# Side-chain edits at the interface of a minibinder and a bacterial glutaredoxin

Target, a bacterial glutaredoxin: MKDNYIYCSDTCPFCQRAYQLLEKRGVSFKKRHVKTQNDWDEVAEKTNRNTVPQIFINGTHIGGFDDLVAADQSGKLSKILNG

Starting binder, 94 residues: SPNYSLEERIAIIVLYGSDEFVKEVEEYAKNGINPFKLFGLDDIKAIKEVSPEIRKEGEEKAKKKGYKSEKEFENSPEFKKQFKKLEKLIKKVL

Computed backbone of the complex, before any changes:
């Protein structure tokens, strides 16, 4: 079972780029829009971070946009997706 | 990250943010919420080091506004006005 999702805001350019990268790789994902303080509390609890985007692939917290790019370039993202 | 000044963070918003993103940043600040939650400082690093697509969009935004380049927009009175508006709003939260 794939559990791919992004804590995000649709106006955020880094969130938009994270969507584009995953779409280009054929990865389906769910958006968890972050608007309220309760949403931000969930981000902090799940990630120990307080920013968007925060990306999860197959239950693994990848990190933010720069972490996603690094994981993609190194082959780590492909490994997580196929494992 | 502590590696980016307030001025650098605001410049990123004005250079690369859509009108909708800038509006959301303003609303966060008006509501007393730190708008830098809307993008990580590590994502700023990605702009500078690994994400040529975002840098290209900054050039395209400047050209759409009638400037020859991102650098010309960054030196313009329009940029300075937008920068000062955001700076005032954000300092009230920080």
């Amino acid at each position: 079972m794939k559990d791919n999702y992004i804590y995000c805001s649709d106006t955020c350019p880094f969130c938009q780029r994270a969507y584009q990268l995953l779409e280009k790789r054929g990865v389906s994902f769910k958006k968890r829009h972050v608007k309220t303080q309760n949403d931000w509390d969930e981000v902090a609890e799940k990630t120990n971070r307080n920013t968007v985007p925060q990306i999860f692939i197959n239950g693994t917290h990848i990190g933010g946009f720069d972490d996603l790019v690094a994981a993609d370039q190194s082959g780590k993202l492909s490994k997580i997706l196929n494992g | 990250s502590p590696n980016y000044s307030l001025e650098e963070r605001i410049a990123i918003i004005v250079l690369y943010g859509s009108d909708e993103f800038v509006k959301e940043v303003e609303e966060y600040a008006k509501n007393g919420i730190n708008p830098f939650k809307l993008f990580g400082l590590d994502d700023i690093k990605a702009i500078k080091e690994v994400s040529p697509e975002i840098r290209k969009e900054g050039e395209e935004k400047a050209k759409k506004k009638g400037y020859k380049s991102e650098k010309e927009f960054e030196n313009s009175p329009e940029f300075k006005k937008q920068f000062k508006k955001l700076e005032k709003l954000i300092k009230k939260v920080l």

## The site

The site lay around the target's Cys12-Pro13-Phe14-Cys15 sequence, the classic redox motif of glutaredoxins. Its loops contributed Ser9, Thr11, Cys12, Val34 to Thr36 and Asn50 to Pro53, and its helices contributed Pro13, Phe14, Arg17, Gln37, Trp40, Phe65 and Asp66.

All structures and outcomes were computed, and none was measured by experiment. Each variant was made from, and compared with, the incumbent, the best design up to that point. The first incumbent was the starting binder, which could not be placed reliably on the target.

## Binder helix 2 and the adjoining loop

Relative to the starting design, F21M+L38A was predicted to make a poorer binder. The edits removed an aromatic ring from helix 2 and shortened a loop side chain. Neither design had a dependable placement, so contacts could not explain the difference.

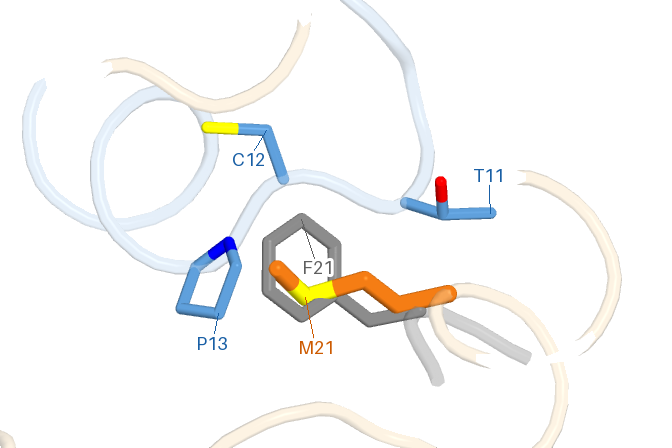
F21M near target Thr11, Cys12 and Pro13, with the old side chain in gray, the new one in orange and target residues in blue. Only one of the repeated predictions is pictured each time, with dashes for its possible hydrogen bonds; the text goes by what most predictions agree on, which may be fewer bonds.

With E20D+E24L, the complex was expected to be less stable. One acidic side chain of helix 2 was shortened and another made hydrophobic, but the binding geometry stayed uncertain and neither edit could be singled out.

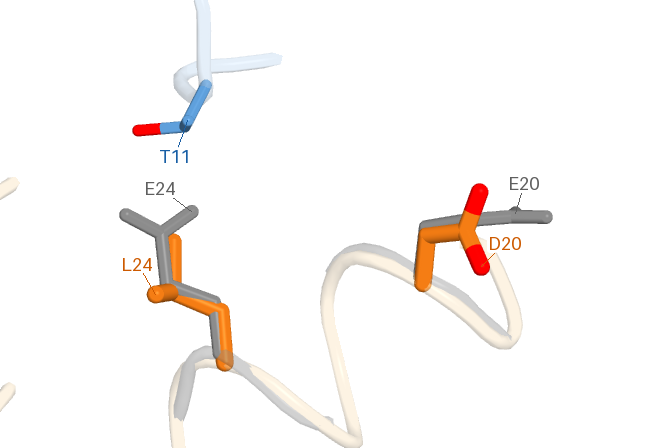
E20D+E24L near target Thr11, with the old binder laid onto the new pose.

When N31Q was introduced, predicted affinity fell. The edit lengthened an amide side chain in helix 2 by one methylene group. With the binder still unplaced, no structural cause could be assigned.

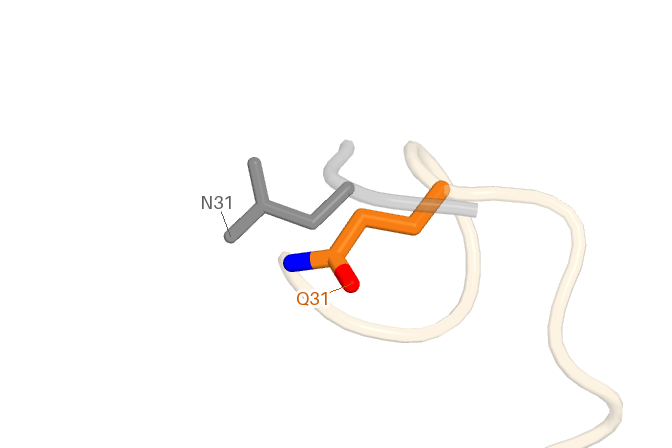
N31Q, with no target residue close enough to be drawn.

Modelled binding after Y28H was better than that of the incumbent. The binder now took up a well-defined position, with His28 of helix 2 lying against target Trp40 and hydrogen-bonding to it. The smaller imidazole may have offered ring contact and a polar partner in a geometry that tyrosine could not match. This variant became the incumbent.

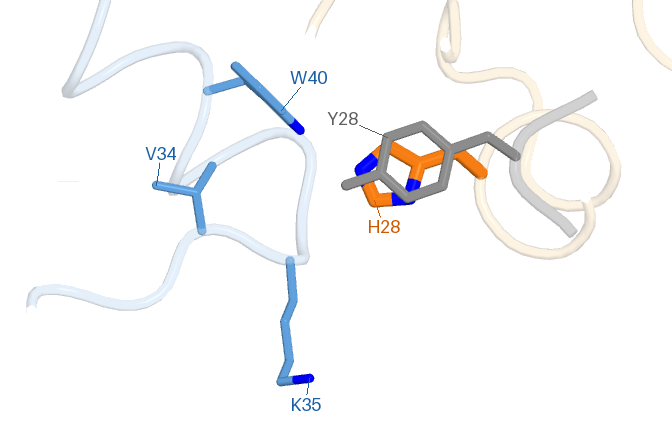
Y28H beside target Val34, Lys35 and Trp40.

Compared with the new incumbent, F21T+L38I gave a far poorer predicted binder. Binder Phe21 had covered target Thr11, Cys12 and Pro13, while binder Leu38 had grazed target Ser9, Cys12, Trp40 and Val52. The variant could no longer be positioned with confidence. A small, polar threonine would plausibly cover less of that patch than a phenyl ring, but the two effects were not separated.

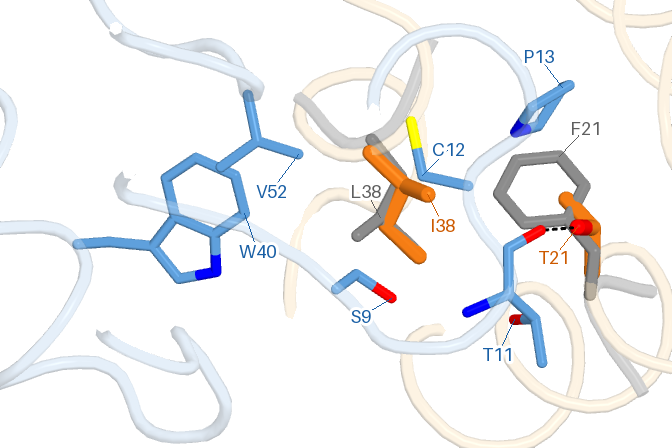
F21T+L38I among target Ser9, Thr11, Cys12, Pro13, Trp40 and Val52.

## Binder helix 3 and the contacts around the redox motif

Once the binder acquired D43Q, the computed complex was more stable. Asp43, in binder helix 3, had rested against target Phe14. Gln43 kept that contact and added a hydrogen bond to the backbone of target Val52. Glutamine reaches further and can donate hydrogen bonds, and it probably also spared the cost of holding a charge against an aromatic ring. The edit was carried forward.

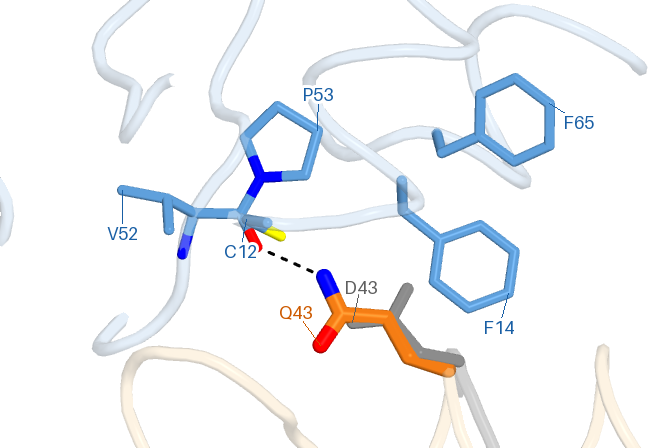
D43Q with target Cys12, Phe14, Val52, Pro53 and Phe65.

The edit E20H lowered predicted affinity sharply. Glu20, in binder helix 2, had lain against target Thr11, and with histidine there the binding geometry became uncertain. The lost charge or the stiffer ring may have been responsible, although this modest contact did not account for so large an effect.

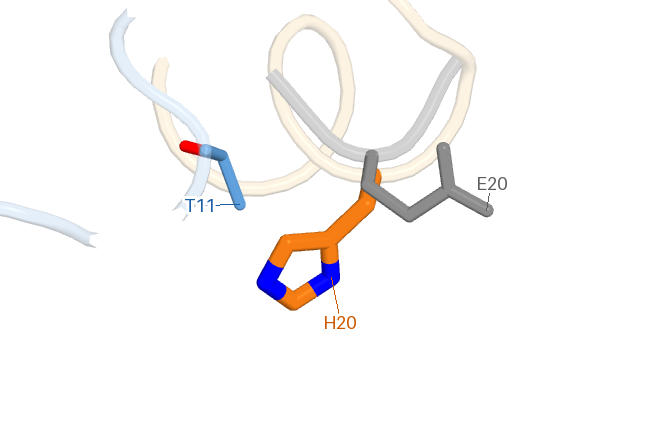
E20H near target Thr11, with the variant laid onto the earlier design's pose.

After F36S+I47D, modelled binding was far worse than the incumbent's. In the binder, loop residue Phe36 had only brushed target Thr51, and Ile47 of helix 3 had only brushed target Phe14, yet no reliable placement survived. Both edits made hydrophobic positions polar, so they may have disturbed the binder's own packing. Their shares of the loss were unknown.

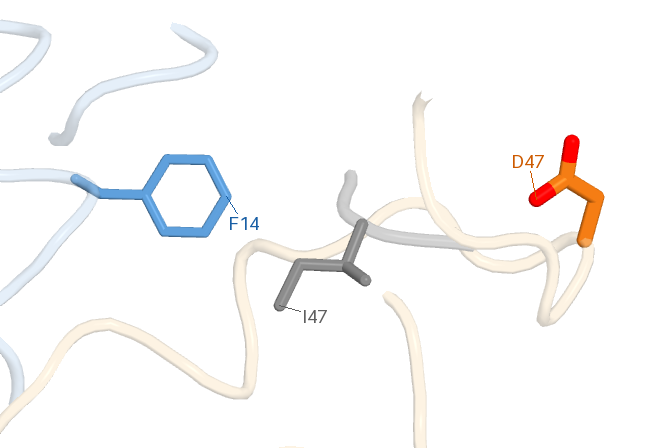
I47D near target Phe14, with the variant laid onto the earlier design's pose.

Relative to the incumbent, L38I alone made a much poorer binder in the prediction. Leu38, in the binder loop, had sat against target Trp40, and its replacement left the complex poorly defined. The two residues are isomers, so shape was the likely cause, since isoleucine branches next to the backbone. This edit could also have contributed to the earlier F21T+L38I result.

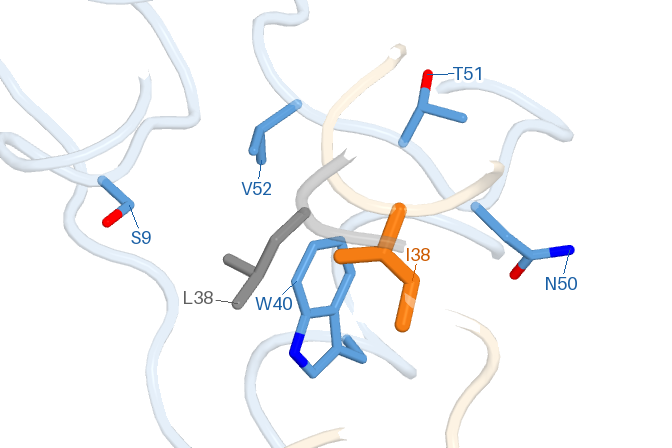
L38I among target Ser9, Trp40, Asn50, Thr51 and Val52.

With E24L on its own, the complex was expected to be far less stable. Glu24, in binder helix 2, had hydrogen-bonded to target Ser9 and Thr11, whose hydroxyl groups suit a carboxylate partner. A leucine side chain can form no such bonds, and the variant lacked a trustworthy position on the target.

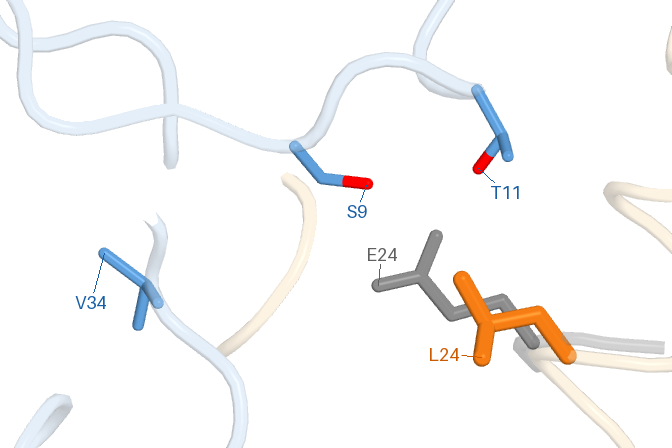
E24L near target Ser9, Thr11 and Val34, with the variant laid onto the earlier design's pose.

## The binder loop and its flanking helices

When the binder was modified by K37R+A46L, its predicted affinity rose. In the binder loop, Arg37 did what Lys37 had done, lying along target Trp40 and Asn50 while its backbone hydrogen-bonded to that of target Val52. In helix 3, Leu46 kept the alanine's contact with target Phe14 and also reached target Asp66. Broader coverage by leucine, or a guanidinium group next to the indole, could have helped, but neither edit was tested alone. Both entered the incumbent.

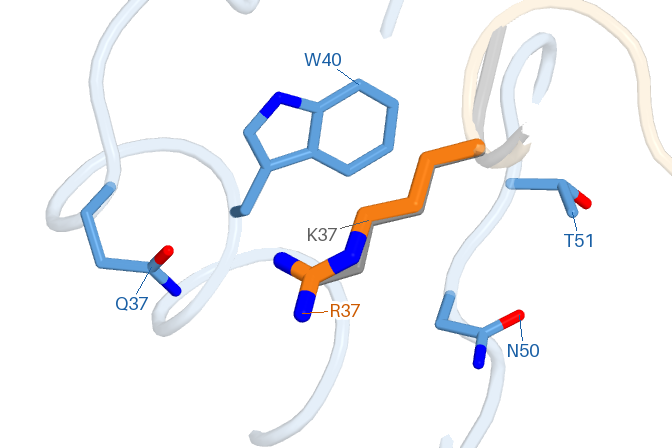
K37R beside target Gln37, Trp40, Asn50 and Thr51.

Computed binding after R37L was much worse than that of the incumbent. Leucine retained the contacts with target Trp40 and Asn50 and the backbone bond to target Val52, but binder Ile47 lost touch with target Phe14. Hydrophobic contact at position 37 thus appeared insufficient without the length or positive charge shared by lysine and arginine.

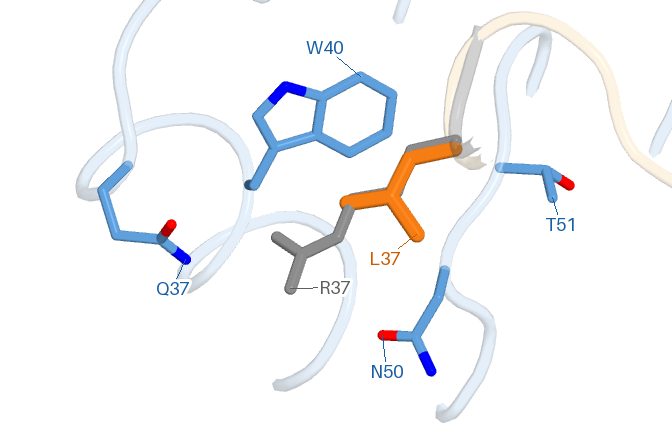
R37L beside target Gln37, Trp40, Asn50 and Thr51.

Measured against the incumbent only by prediction, E24Q produced a far poorer binder. Binder Gln24 still hydrogen-bonded to target Ser9 and Thr11, so the contacts did not explain the loss. Together with E24L, the result suggested that the negative charge mattered, perhaps because a carboxylate accepts stronger hydrogen bonds than an amide.

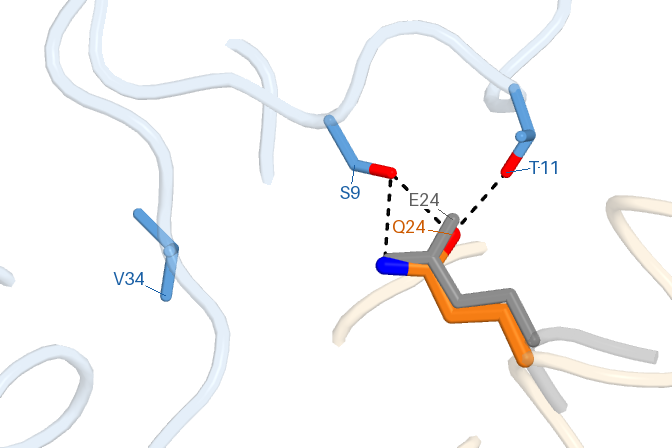
E24Q with target Ser9, Thr11 and Val34.

Given R37V, the modelled complex was much less stable. Valine also preserved the contacts with target Trp40, Asn50 and Val52, while binder His28 lost its packing against target Trp40. As with leucine, a shorter neutral residue here was accompanied by a loss elsewhere, hinting that position 37 helped set how the whole binder sat.

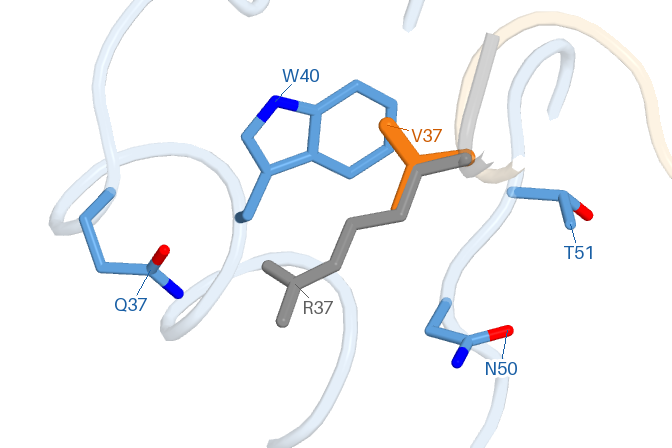
R37V beside target Gln37, Trp40, Asn50 and Thr51.

The pair F39M+P77K raised predicted affinity. Phe39, in the binder loop, had contacted target Phe14, whereas Met39 lay against target Pro13, and binder Leu38 gained contact with target Cys12. A flexible methionine may have let the loop settle closer to the redox motif. Position 77, in binder helix 6, made no lasting target contact with either residue, though removing a proline could have steadied that helix. The credit could not be divided, and both edits were kept.

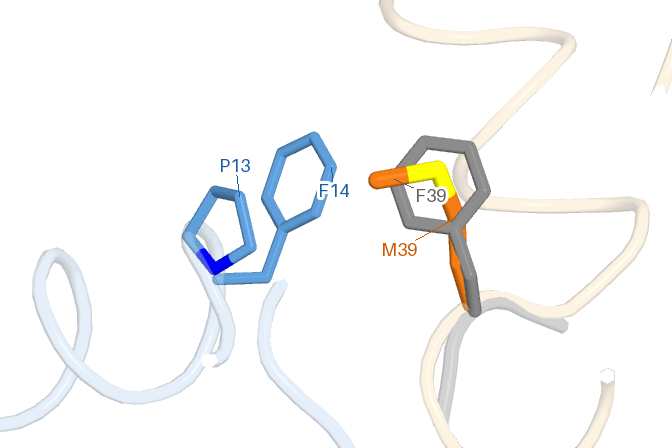
F39M beside target Pro13 and Phe14.

Following E20D+R37E, computed binding was far worse than the incumbent's. Binder Glu20 had touched target Thr11, and binder Arg37 had engaged target Trp40, Asn50 and Val52, but the variant had no dependable placement. Charge reversal fitted the earlier evidence for a basic residue at position 37, although the shortened acid at position 20 may have contributed.

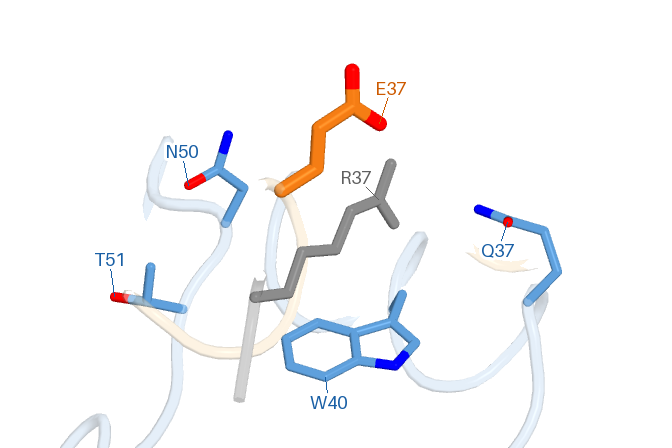
R37E near target Gln37, Trp40, Asn50 and Thr51, with the variant laid onto the earlier design's pose.

Relative to this incumbent, N31Q was predicted to give a roughly equivalent binder. Binder Asn31 had made no persistent target contact, and the longer Gln31 reached the backbone of target Lys35 with a hydrogen bond. That bond may only have replaced one to water. The edit, which had also brought no gain in the starting design, was not adopted.

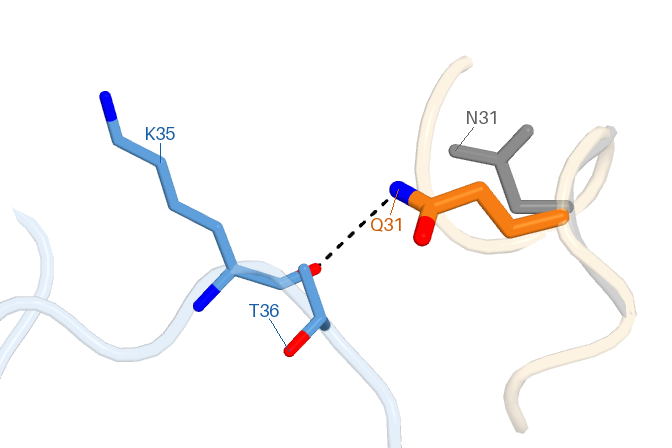
N31Q near target Lys35 and Thr36.

With I33Q, the complex was expected to be far less stable. Ile33, in the binder loop, had nestled against target Thr36, Gln37 and Trp40, and with glutamine the binder's position became uncertain. A flexible, polar side chain was probably a poor substitute for compact hydrophobic bulk next to the indole ring.

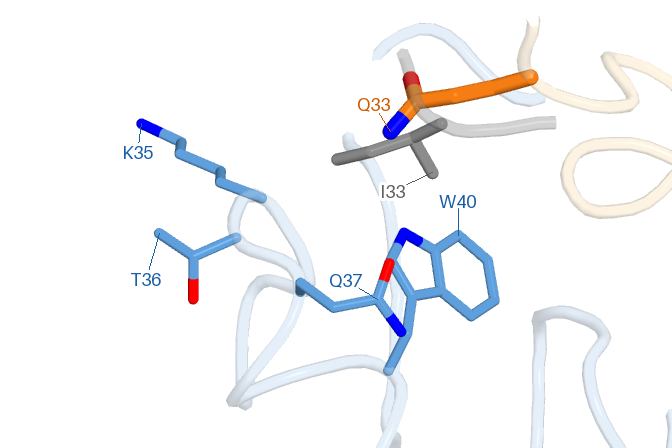
I33Q near target Lys35, Thr36, Gln37 and Trp40.

## The complete interface

The best design carried Y28H, K37R, F39M, D43Q, A46L and P77K. It was predicted to bind far better than the starting design, through a confidently modelled interface.

Final binder: SPNYSLEERIAIIVLYGSDEFVKEVEEHAKNGINPFRLMGLDQIKLIKEVSPEIRKEGEEKAKKKGYKSEKEFENSKEFKKQFKKLEKLIKKVL

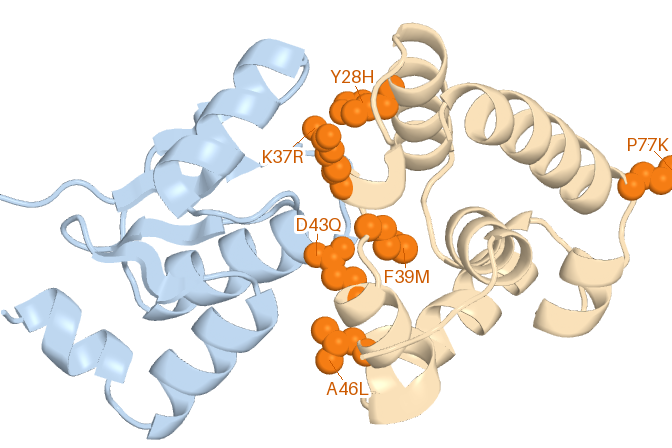
The whole final complex, with the target in pale blue, the binder in pale orange and side chains that differ from the start as orange spheres.

## What the target favored

Around target Trp40, the predictions favored a binder with histidine at 28, hydrophobic isoleucine at 33, leucine at 38 and a long basic residue at 37, whose backbone paired with target Val52. Along target Ser9 to Pro13, they favored glutamate at 20 and 24, with the charge at 24 apparently important. Binder Phe21 and Met39 covered target Pro13, although neither position was tested alone.

At target Phe14, the preferred arrangement was uncharged: binder Gln43, which also bonded to the target's Val52 backbone, together with hydrophobic Leu46 and Ile47. Binder Leu46 extended to target Phe65 and Asp66. In helix 4, which was never edited, binder Ile54 contacted target Phe14 and Arg17, and binder Glu57 formed a salt bridge with that arginine.

The predictions disfavored neutralizing binder Glu24, placing histidine at 20, shorter neutral residues at 37, isoleucine at 38 or glutamine at 33. Polar replacements at 21, 36 and 47 and an acid at 37 also fared badly, though only in paired edits. Preserved contacts did not ensure preserved predicted binding, and an added peripheral hydrogen bond did not ensure a gain.